Researcher: The target is a DNA-directed RNA polymerase specialized sigma24 family protein from Butyricimonas, possibly just one domain of it.
Target sequence: MRSLVWEELDKALAELPDEQCVVFELNELQNFSFKEISESTGIPVNTLISRKRYAILYLRERLYNLHEELLDE
Starting nanobody, numbered straight along the chain: QVQLVESGGGLVQAEGSLRLSCLVSGDIISPAILGWYRQAPGKQREFVARIRFSGRTKYADSVRGRFTISKDNSKKTLYLQMGSLQPEDTAVYYCRLYNLREYWGQGTQVTVSS

A model of the two together, with the target as the first chain:
């Protein structure tokens, strides 16, 4: 059984635009550096950083109430 | 170089079933979003289903409950199980892969006769 936190994170990730979701997943969850992603895709590093920043801002807002309800650390 | 090759299309009677496959080959940075789209003659290509690397799926309303998307990572293959097929499902079905770049297959024809 997946944890409740993982299920909510996965739902929130699915709500993002694909380009932001995939950058977050590659960099944050799969540990590819922005340089590695840029070399593989041709997308400039600054663009990748920006996509991740927007994803993080969305996830913080989207998951804020879950943190309050579950008293996560 | 990434290639997507669909197979499993064909002619089937209404209420029948088909299973489409999409073989993914080449060097792909993971994870990727995989999906199926379709295009009937004279219409725009439309979304059918997609699956994220986590396994979470999304379906167009017109196919929900009848179609099932799945993948087998060890075989590098995406599937679309299509049930309760209707003539309106007649189209060329395309496999799509998105990993910050977009890749499409050549398509496979599905024809549903009444």
């Amino acid at each position: 059984m997946r944890s409740l936190v993982w299920e909510e994170l996965d739902k929130a990730l699915a709500e993002l635009p694909d380009e932001q979701c995939v950058v977050f997943e590659l960099n944050e969850l799969q540990n590819f550096s922005f340089k590695e992603i840029s070399e593989s895709t041709g997308i400039p590093v600054n663009t990748l950083i920006s996509r991740k920043r927007y994803a993080i801002l969305y996830l913080r807002e989207r998951l804020y109430n879950l943190h309050e309800e579950l008293l996560d650390e | 170089q990434v290639q997507l090759v669909e197979s499993g299309g064909g002619l089937v009677q209404a209420e029948g079933s088909l299973r489409l496959s999409c073989l993914v080959s080449g060097d792909i940075i993971s994870p990727a979003i995989l999906g199926w789209y379709r295009q009937a003659p004279g219409k725009q290509r439309e979304f059918v289903a997609r699956i994220r690397f986590s396994g979470r799926t999304k379906y167009a309303d017109s196919v929900r409950g009848r179609f099932t998307i799945s993948k087998d990572n060890s075989k590098k293959t995406l599937y679309l199980q299509m049930g309760s097929l209707q003539p309106e499902d007649t189209a060329v079905y395309y496999c799509r892969l998105y990993n910050l770049r977009e890749y499409w297959g050549q398509g496979t024809q599905v024809t549903v006769s009444s």

Modeller: Every structure and binding effect we discuss is computed from structure, not measured.

Researcher: First step: R56K, in CDR2, the second binding loop. Is it affinity-enhancing, affinity-reducing or neutral toward the target?

Modeller: Affinity-reducing by prediction, and strongly so; the starting sequence stays the working design. R56 forms salt bridges with the target's E7 and D10 and lies against D10 and K11. With K56, the model finds no placement it trusts, so there are no new contacts to compare. Lysine keeps the positive charge, so charge alone apparently isn't enough here.

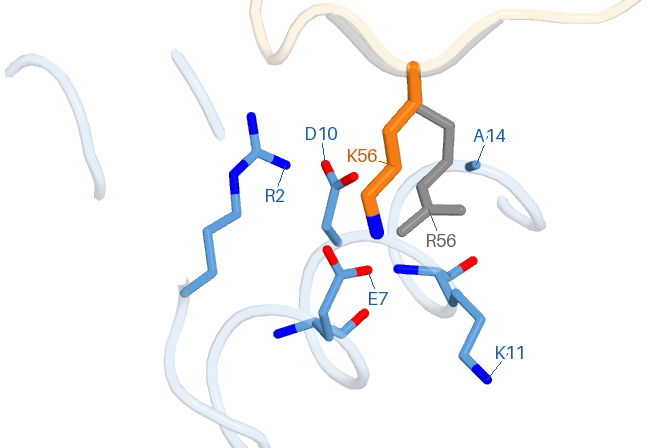
R56K laid onto the earlier design's pose, near target residues E7, D10 and K11, with the old side chain in gray, the new one in orange and the target's residues in blue. Throughout, dashed lines are the polar contacts of just the one model drawn; the text goes by what most predictions agree on, which may be fewer bonds.

Researcher: Next, Y98K/N99V, both in CDR3, the third binding loop. Any binding penalty?

Modeller: Yes, a large one is predicted, and the working design is unchanged. Y98 rests on the target's D18, E19 and V22, while N99 only grazes V22 and T41. The variant has no reliable pose. K98 gives up an aromatic ring that had V22 to lie against, which may be part of the loss, but the two substitutions can't be separated.

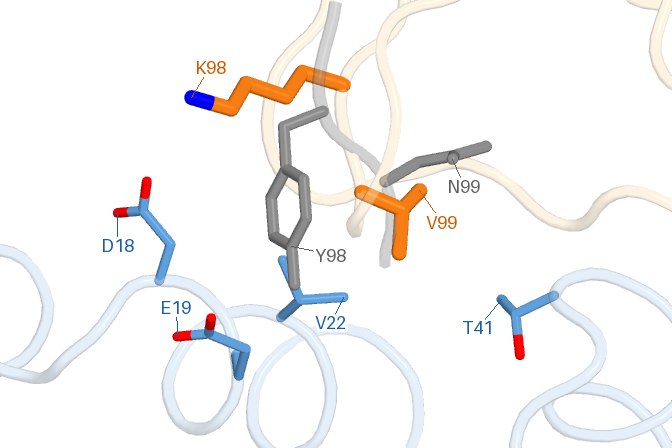
Y98K/N99V, with target residues D18, E19, V22 and T41.

Researcher: I need a binder at least as good as the working design. Does R52N, in CDR2, clear that bar?

Modeller: No, it's predicted to fall short, by a plain margin, so R52 stays. That arginine makes salt bridges with the target's D10 and E25 and covers L13 and A14. The contacts of N52 can't be read with confidence. Asparagine is shorter and uncharged, so it can't replace those salt bridges, a likely reason for the drop.

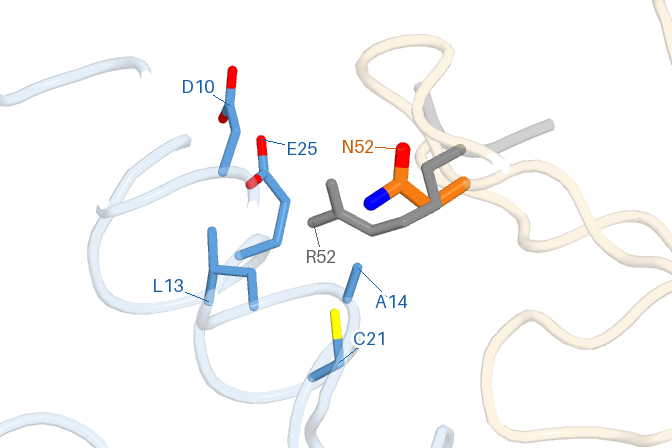
R52N, with target residues D10, L13, A14 and E25.

Researcher: After I29L/F53W, one substitution in CDR1 and one in CDR2, how well does the binder bind?

Modeller: Probably better than before, so both substitutions enter the working design. I29 sat against the target's F32 and I37; L29 sits against L26 and F32. F53 only packed against E25, whereas W53 packs there and hydrogen-bonds to it too. Tryptophan's larger ring, which can also hydrogen-bond, may help, but the pair was tested together and the credit can't be divided.

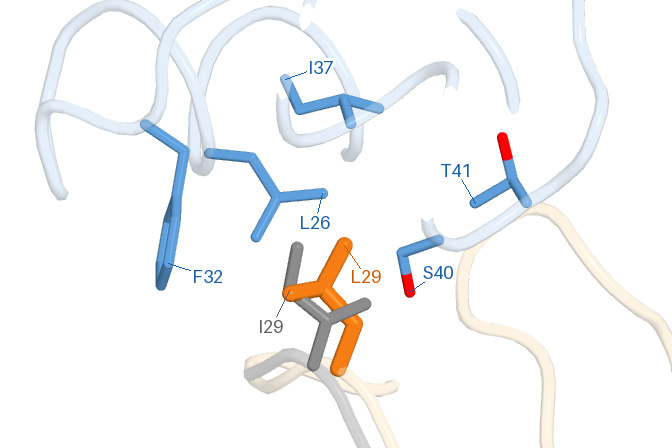
The I29L part of the I29L/F53W step, with target residues L26, F32 and I37.

Researcher: I only have budget for variants that improve binding. Does R101L, in CDR3, qualify?

Modeller: It qualifies; predicted binding goes up, and L101 is carried forward. R101 packed on the target's T41 and its side chain hydrogen-bonded to T41's backbone. L101 keeps only the packing. The contact list therefore doesn't explain the gain. One possibility is that leucine, being uncharged, gives up less contact with water when it is buried.

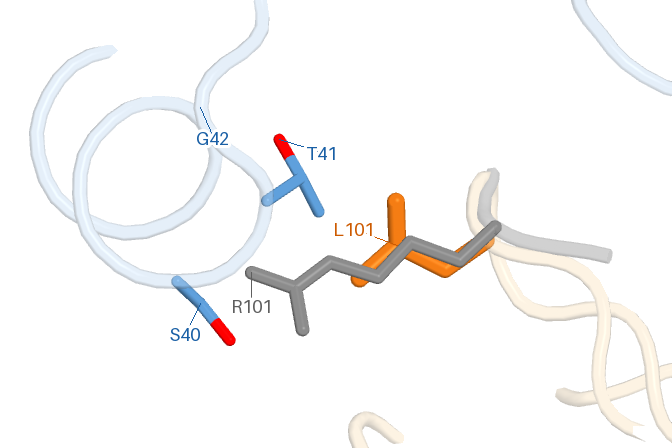
R101L, beside target residue T41.

Researcher: How does binding shift, if at all, with I33P/R52K, in CDR1 and CDR2?

Modeller: It shifts sharply downward in the prediction, and neither substitution is kept. I33 packs on the target's D18 and V22. R52, in the current model, bridges to E25 and covers L13 and A14. No dependable pose emerges for the variant. Proline stiffens the backbone and could disturb CDR1, but R52K changed as well, so the blame stays shared.

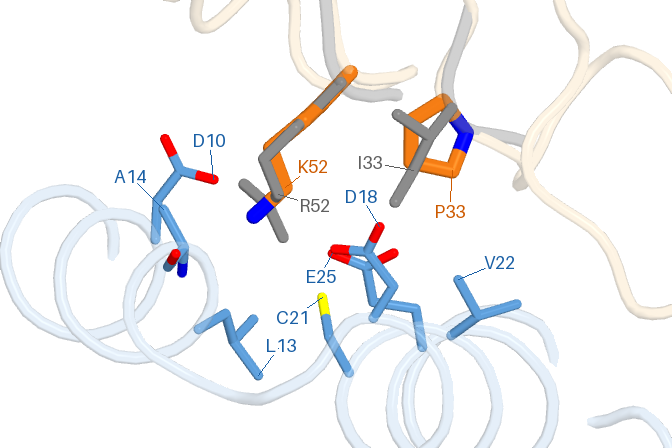
I33P/R52K laid onto the earlier design's pose, with target residues L13, A14, D18, V22 and E25.

Researcher: R52N/R56K, both in CDR2: enhancing, reducing or neutral?

Modeller: Affinity-reducing, with a large predicted loss; both arginines stay. N52 merely brushes the target's A14, losing the salt bridge to E25 and the cover over L13. K56 keeps its bridge to E7 but not the one to D10, though it gains packing on A14. Elsewhere, R50 hydrogen-bonds to A14's backbone and W53 reaches C21 and V22, while L29 loses L26, F32 and S40. The new contacts seemingly don't make up for the lost charge pairing.

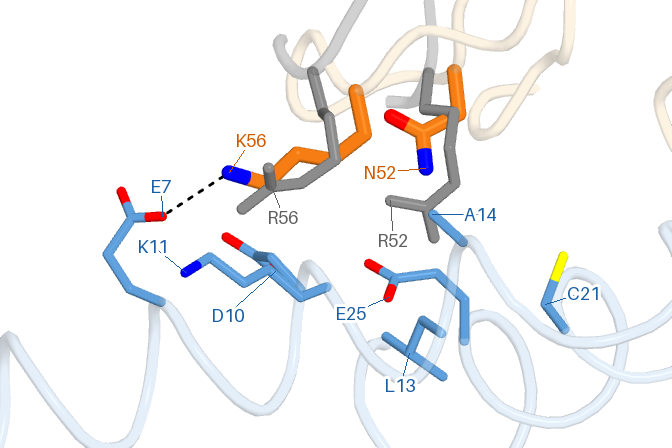
R52N/R56K, with target residues E7, D10, A14 and E25.

Researcher: L100H, in CDR3. Any binding penalty?

Modeller: Yes, a heavy one by prediction, so L100 remains. This leucine is packed among the target's E19, V22, V23, L26, T41 and I43. The model can't place H100 with confidence. Histidine is more polar, and that probably suits such a largely greasy pocket poorly.

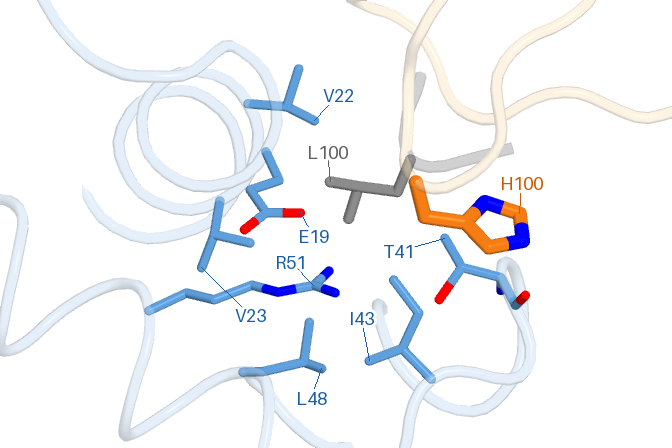
L100H, with target residues E19, V22, V23, T41 and I43.

Researcher: Does P31A, in CDR1, at least match the working design?

Modeller: Yes, and it's predicted to surpass it, so A31 is carried forward. P31 packed on the target's E25, L26 and Q30. A31 touches only L26 with its side chain, but its backbone now hydrogen-bonds to Q30. The neighboring S30 also bonds to Q30, and R52's side chain bonds to D10's backbone. Proline's backbone is less able to hydrogen-bond than alanine's, which may account for part of the gain.

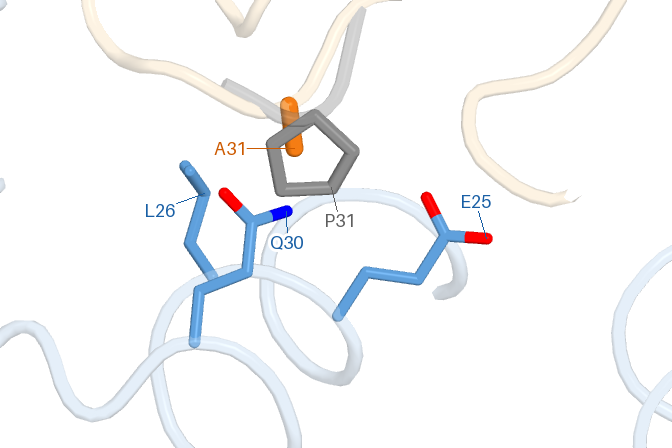
P31A, with target residues E25, L26 and Q30.

Researcher: After G55R/L100I, in CDR2 and CDR3, how well does it bind?

Modeller: Probably much less well than before; neither change is adopted. G55 barely meets the target's R2, and L100 fills the pocket described earlier. Neither new residue has a trustworthy position. R55 would bring a positive charge toward the positive R2, a plausible problem, but L100I could equally be at fault.

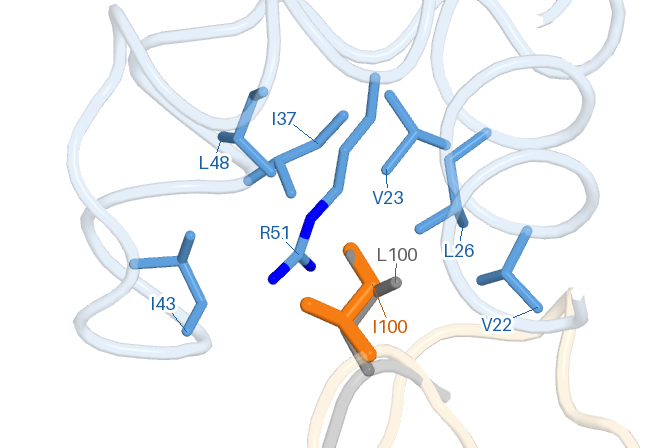
The L100I part of the G55R/L100I step, with target residues V22, V23, L26 and I43.

Researcher: Does Y98F, in CDR3, qualify for an improvements-only budget?

Modeller: It doesn't; predicted binding is flat, and Y98 stays in the working design. Both Y98 and F98 pack on the target's D18, E19 and V22. The ring is kept and only the hydroxyl goes. Since that hydroxyl had no listed hydrogen bond to the target, a level result makes sense.

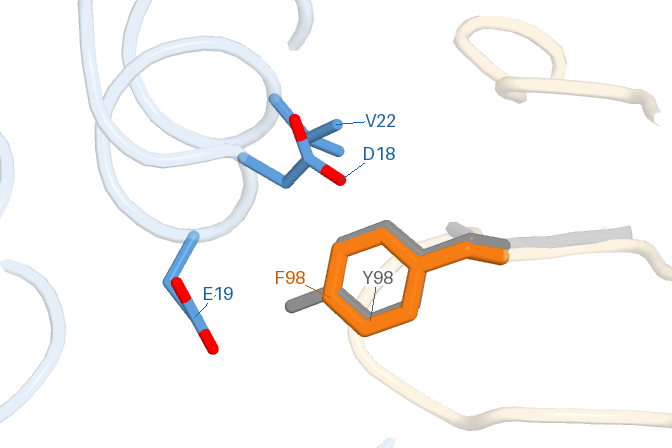
Y98F, with target residues D18, E19 and V22.

Researcher: What shift, if any, comes with A31L/S54Q, in CDR1 and CDR2?

Modeller: No real shift is predicted, so the working design is unchanged. L31 holds no lasting contact, losing A31's packing on the target's L26 and its backbone bond to Q30. S54 had a backbone hydrogen bond to R2 and a further bond to D10; Q54 only skims W6, D10 and L29. The nanobody's own A32 gains packing on V22. That one gain hardly seems to balance the losses, so the contacts leave the flat result unexplained.

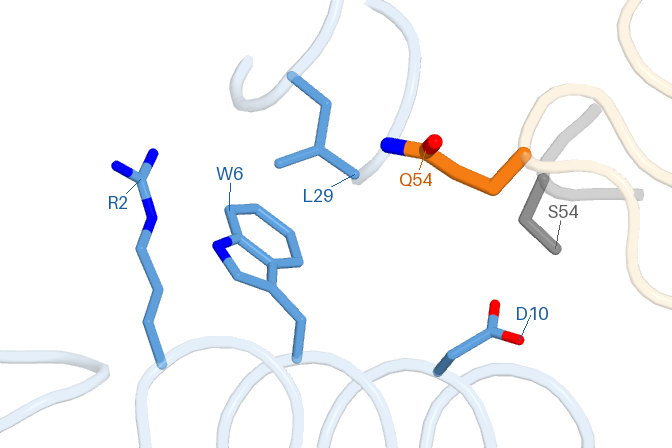
The S54Q part of the A31L/S54Q step, with target residues R2, W6, D10 and L29.

Researcher: Classify L29I/S54T, in CDR1 and CDR2.

Modeller: Affinity-reducing, by a large predicted margin, so neither is kept. L29 packs on the target's L26, F32, I37 and S40, and I29 holds none of them steadily. T54 still hydrogen-bonds to D10 and adds packing on W6, but the backbone bond to R2 is gone. Isoleucine is just as greasy as leucine but branches differently, so shape may matter at 29. This pair alone can't prove it.

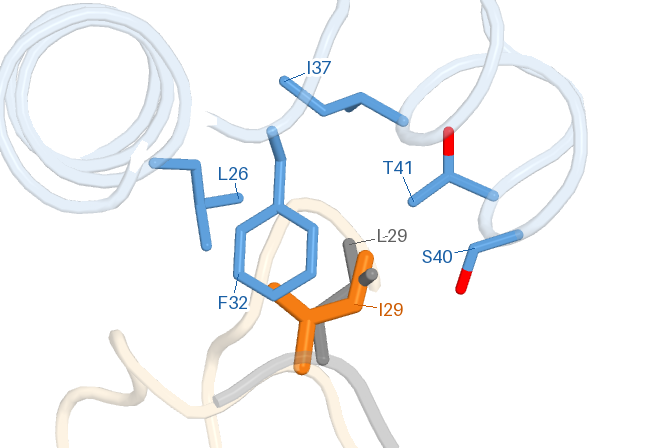
The L29I part of the L29I/S54T step, with target residues L26, F32, I37 and S40.

Researcher: R52I/R56K, both in CDR2. Any penalty?

Modeller: Yes, a large predicted one, and both arginines stay again. I52 packs on the target's A14 but loses the salt bridges to D10 and E25, along with L13. K56 bridges to E7 instead of D10. R50 picks up a bond to A14's backbone and W53 touches C21 and V22, while W53 leaves Q30, L29 leaves S40 and S54 loses its bond to D10. A greasy residue can't replace R52's charge, a probable contributor alongside K56.

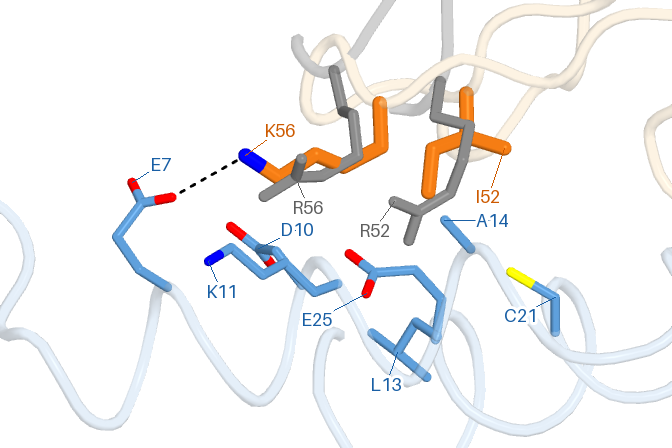
R52I/R56K, with target residues E7, D10, A14 and E25.

Researcher: Does S54T alone, in CDR2, hold level with the working design?

Modeller: No, it's predicted to fall plainly short, and S54 stays. T54 keeps the hydrogen bond to the target's D10 and gains packing on W6. It loses the backbone bond to R2, and R52 loses its bond to D10's backbone. Threonine's extra bulk may cause that disturbance. The paired step with L29I fared worse still, which suggests that L29I adds harm of its own.

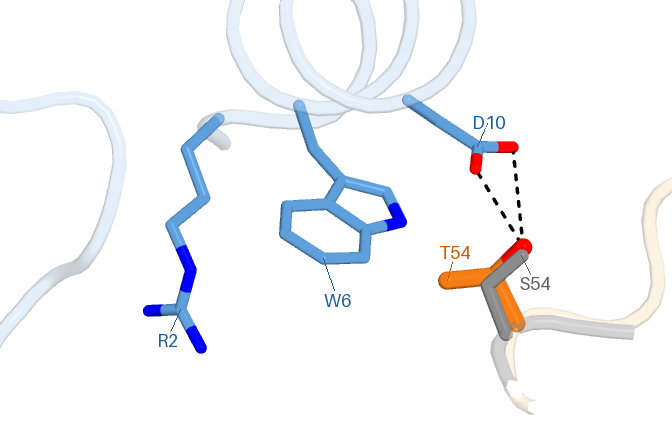
S54T, with target residues R2, W6 and D10.

Researcher: After R52K/S54D, both in CDR2, how well does it bind?

Modeller: Probably far less well than before, so neither enters the working design. R52 and S54 both bond to the target's D10, and R52 also bridges to E25. The variant's pose is too uncertain to interpret. D54 would set a negative charge near the negative D10, a likely source of repulsion, though K52 may contribute.

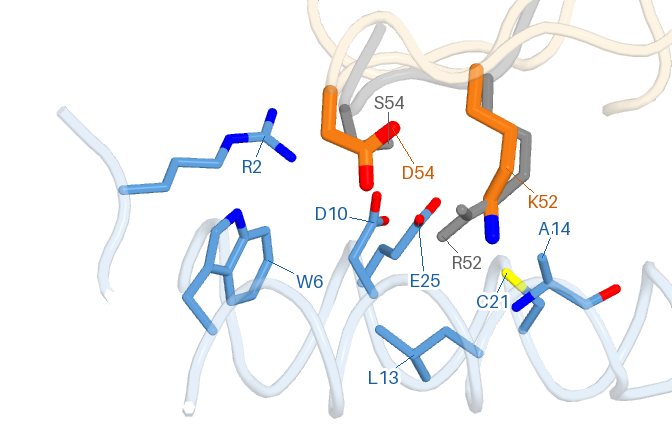
R52K/S54D laid onto the earlier design's pose, with target residues R2, D10 and E25.

Researcher: Would R50S/R52N, again in CDR2, earn a place in that budget?

Modeller: It wouldn't; predicted binding goes down, plainly, and both arginines remain. R50's salt bridge to the target's D18 disappears, as do R52's bridges to D10 and E25; neither S50 nor N52 makes steady contact. W53 gains C21, V22 and a hydrogen bond to E25, but loses Q30. L29 loses S40 and L100 loses E19. Removing two positive charges that face acidic residues is the likeliest reason, without showing how much R50 matters by itself.

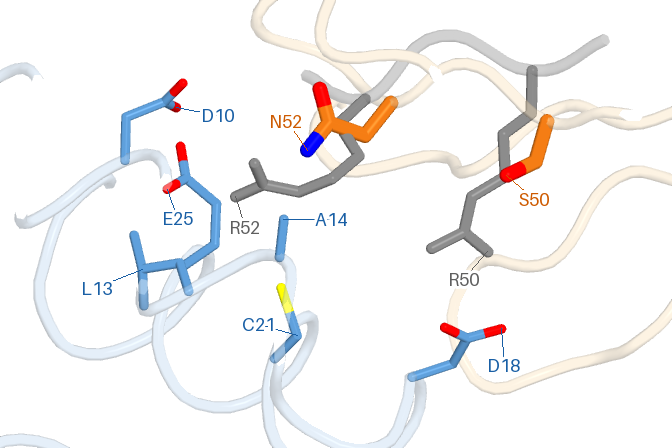
R50S/R52N, with target residues D10, D18 and E25.

Researcher: And A31R, in CDR1: does binding shift?

Modeller: It shifts strongly downward by prediction, so A31 stays. A31 packs on the target's L26, and its backbone bonds to Q30. R31 has no settled pose. A long, charged side chain is probably a poor replacement for a small one beside greasy L26.

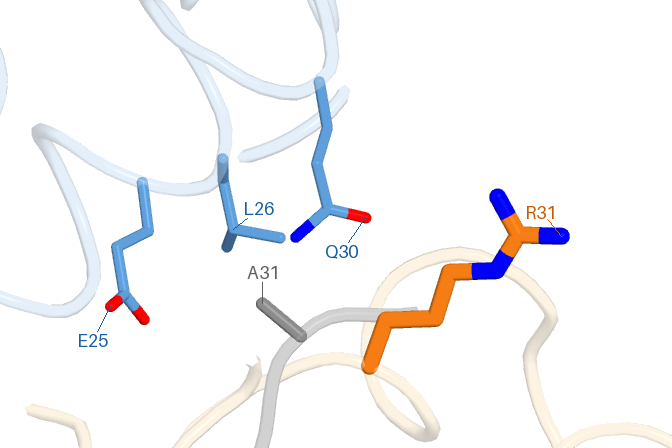
A31R, with target residues E25, L26 and Q30.

Researcher: R56G, in CDR2: enhancing, reducing or neutral?

Modeller: Affinity-reducing, with a large predicted loss, so R56 stays. In the working design R56 bridges to the target's D10 and packs on D10 and K11. G56 makes no steady contact, as expected of a residue with no side chain to reach across.

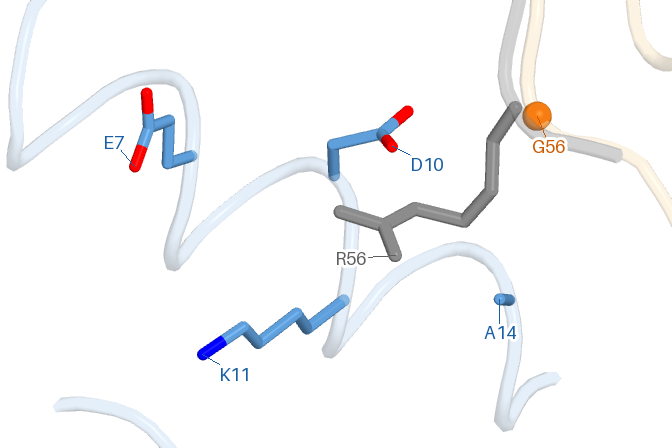
R56G, with target residues D10 and K11.

Researcher: Which design is the overall best, then?

Modeller: The working design as it stands after P31A: the starting nanobody plus I29L, F53W, R101L and P31A. It's predicted to bind far better than the start, with a confidently modelled interface.
Final sequence: QVQLVESGGGLVQAEGSLRLSCLVSGDILSAAILGWYRQAPGKQREFVARIRWSGRTKYADSVRGRFTISKDNSKKTLYLQMGSLQPEDTAVYYCRLYNLLEYWGQGTQVTVSS

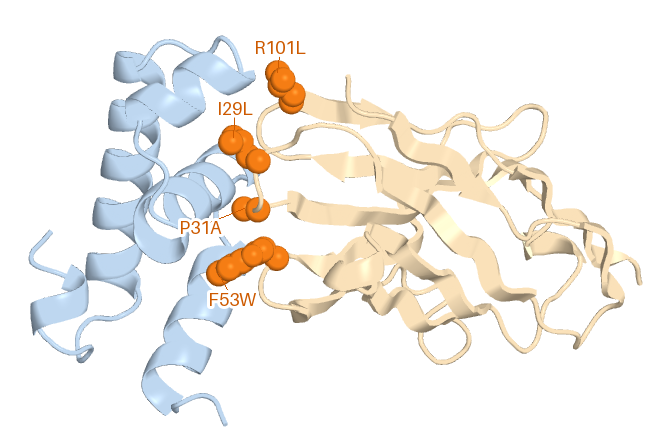
The whole final complex, target in pale blue and binder in pale orange, with the side chains that differ from the start shown as orange spheres.

Researcher: So what does this target want from a binder?

Modeller: The predictions favor positive charge in CDR2 facing the target's acidic residues. R56 is the clearest case: lysine and glycine each cost a lot on their own, so keep arginine. R52 should stay too. Asparagine hurts alone, while lysine and isoleucine failed only in company. R50 pairs with D18 but was never tested alone.

At position 54, keep a small serine. Threonine hurts, aspartate is suspect beside D10, and glutamine was tolerated only alongside A31L.

The greasy side of the target wants matching side chains. L100 fills the main pocket; histidine is a poor choice there, and isoleucine is doubtful. At 98, keep an aromatic ring, since tyrosine and phenylalanine look equivalent. Leucine suits 101 better than arginine. Leucine at 29 and tryptophan at 53 arrived together as a gain, and going back to isoleucine at 29 looks harmful.

At 31, alanine beats proline, and arginine should be avoided. I33 packs well, but its only test, as proline, was paired with R52K, so that warning remains tentative.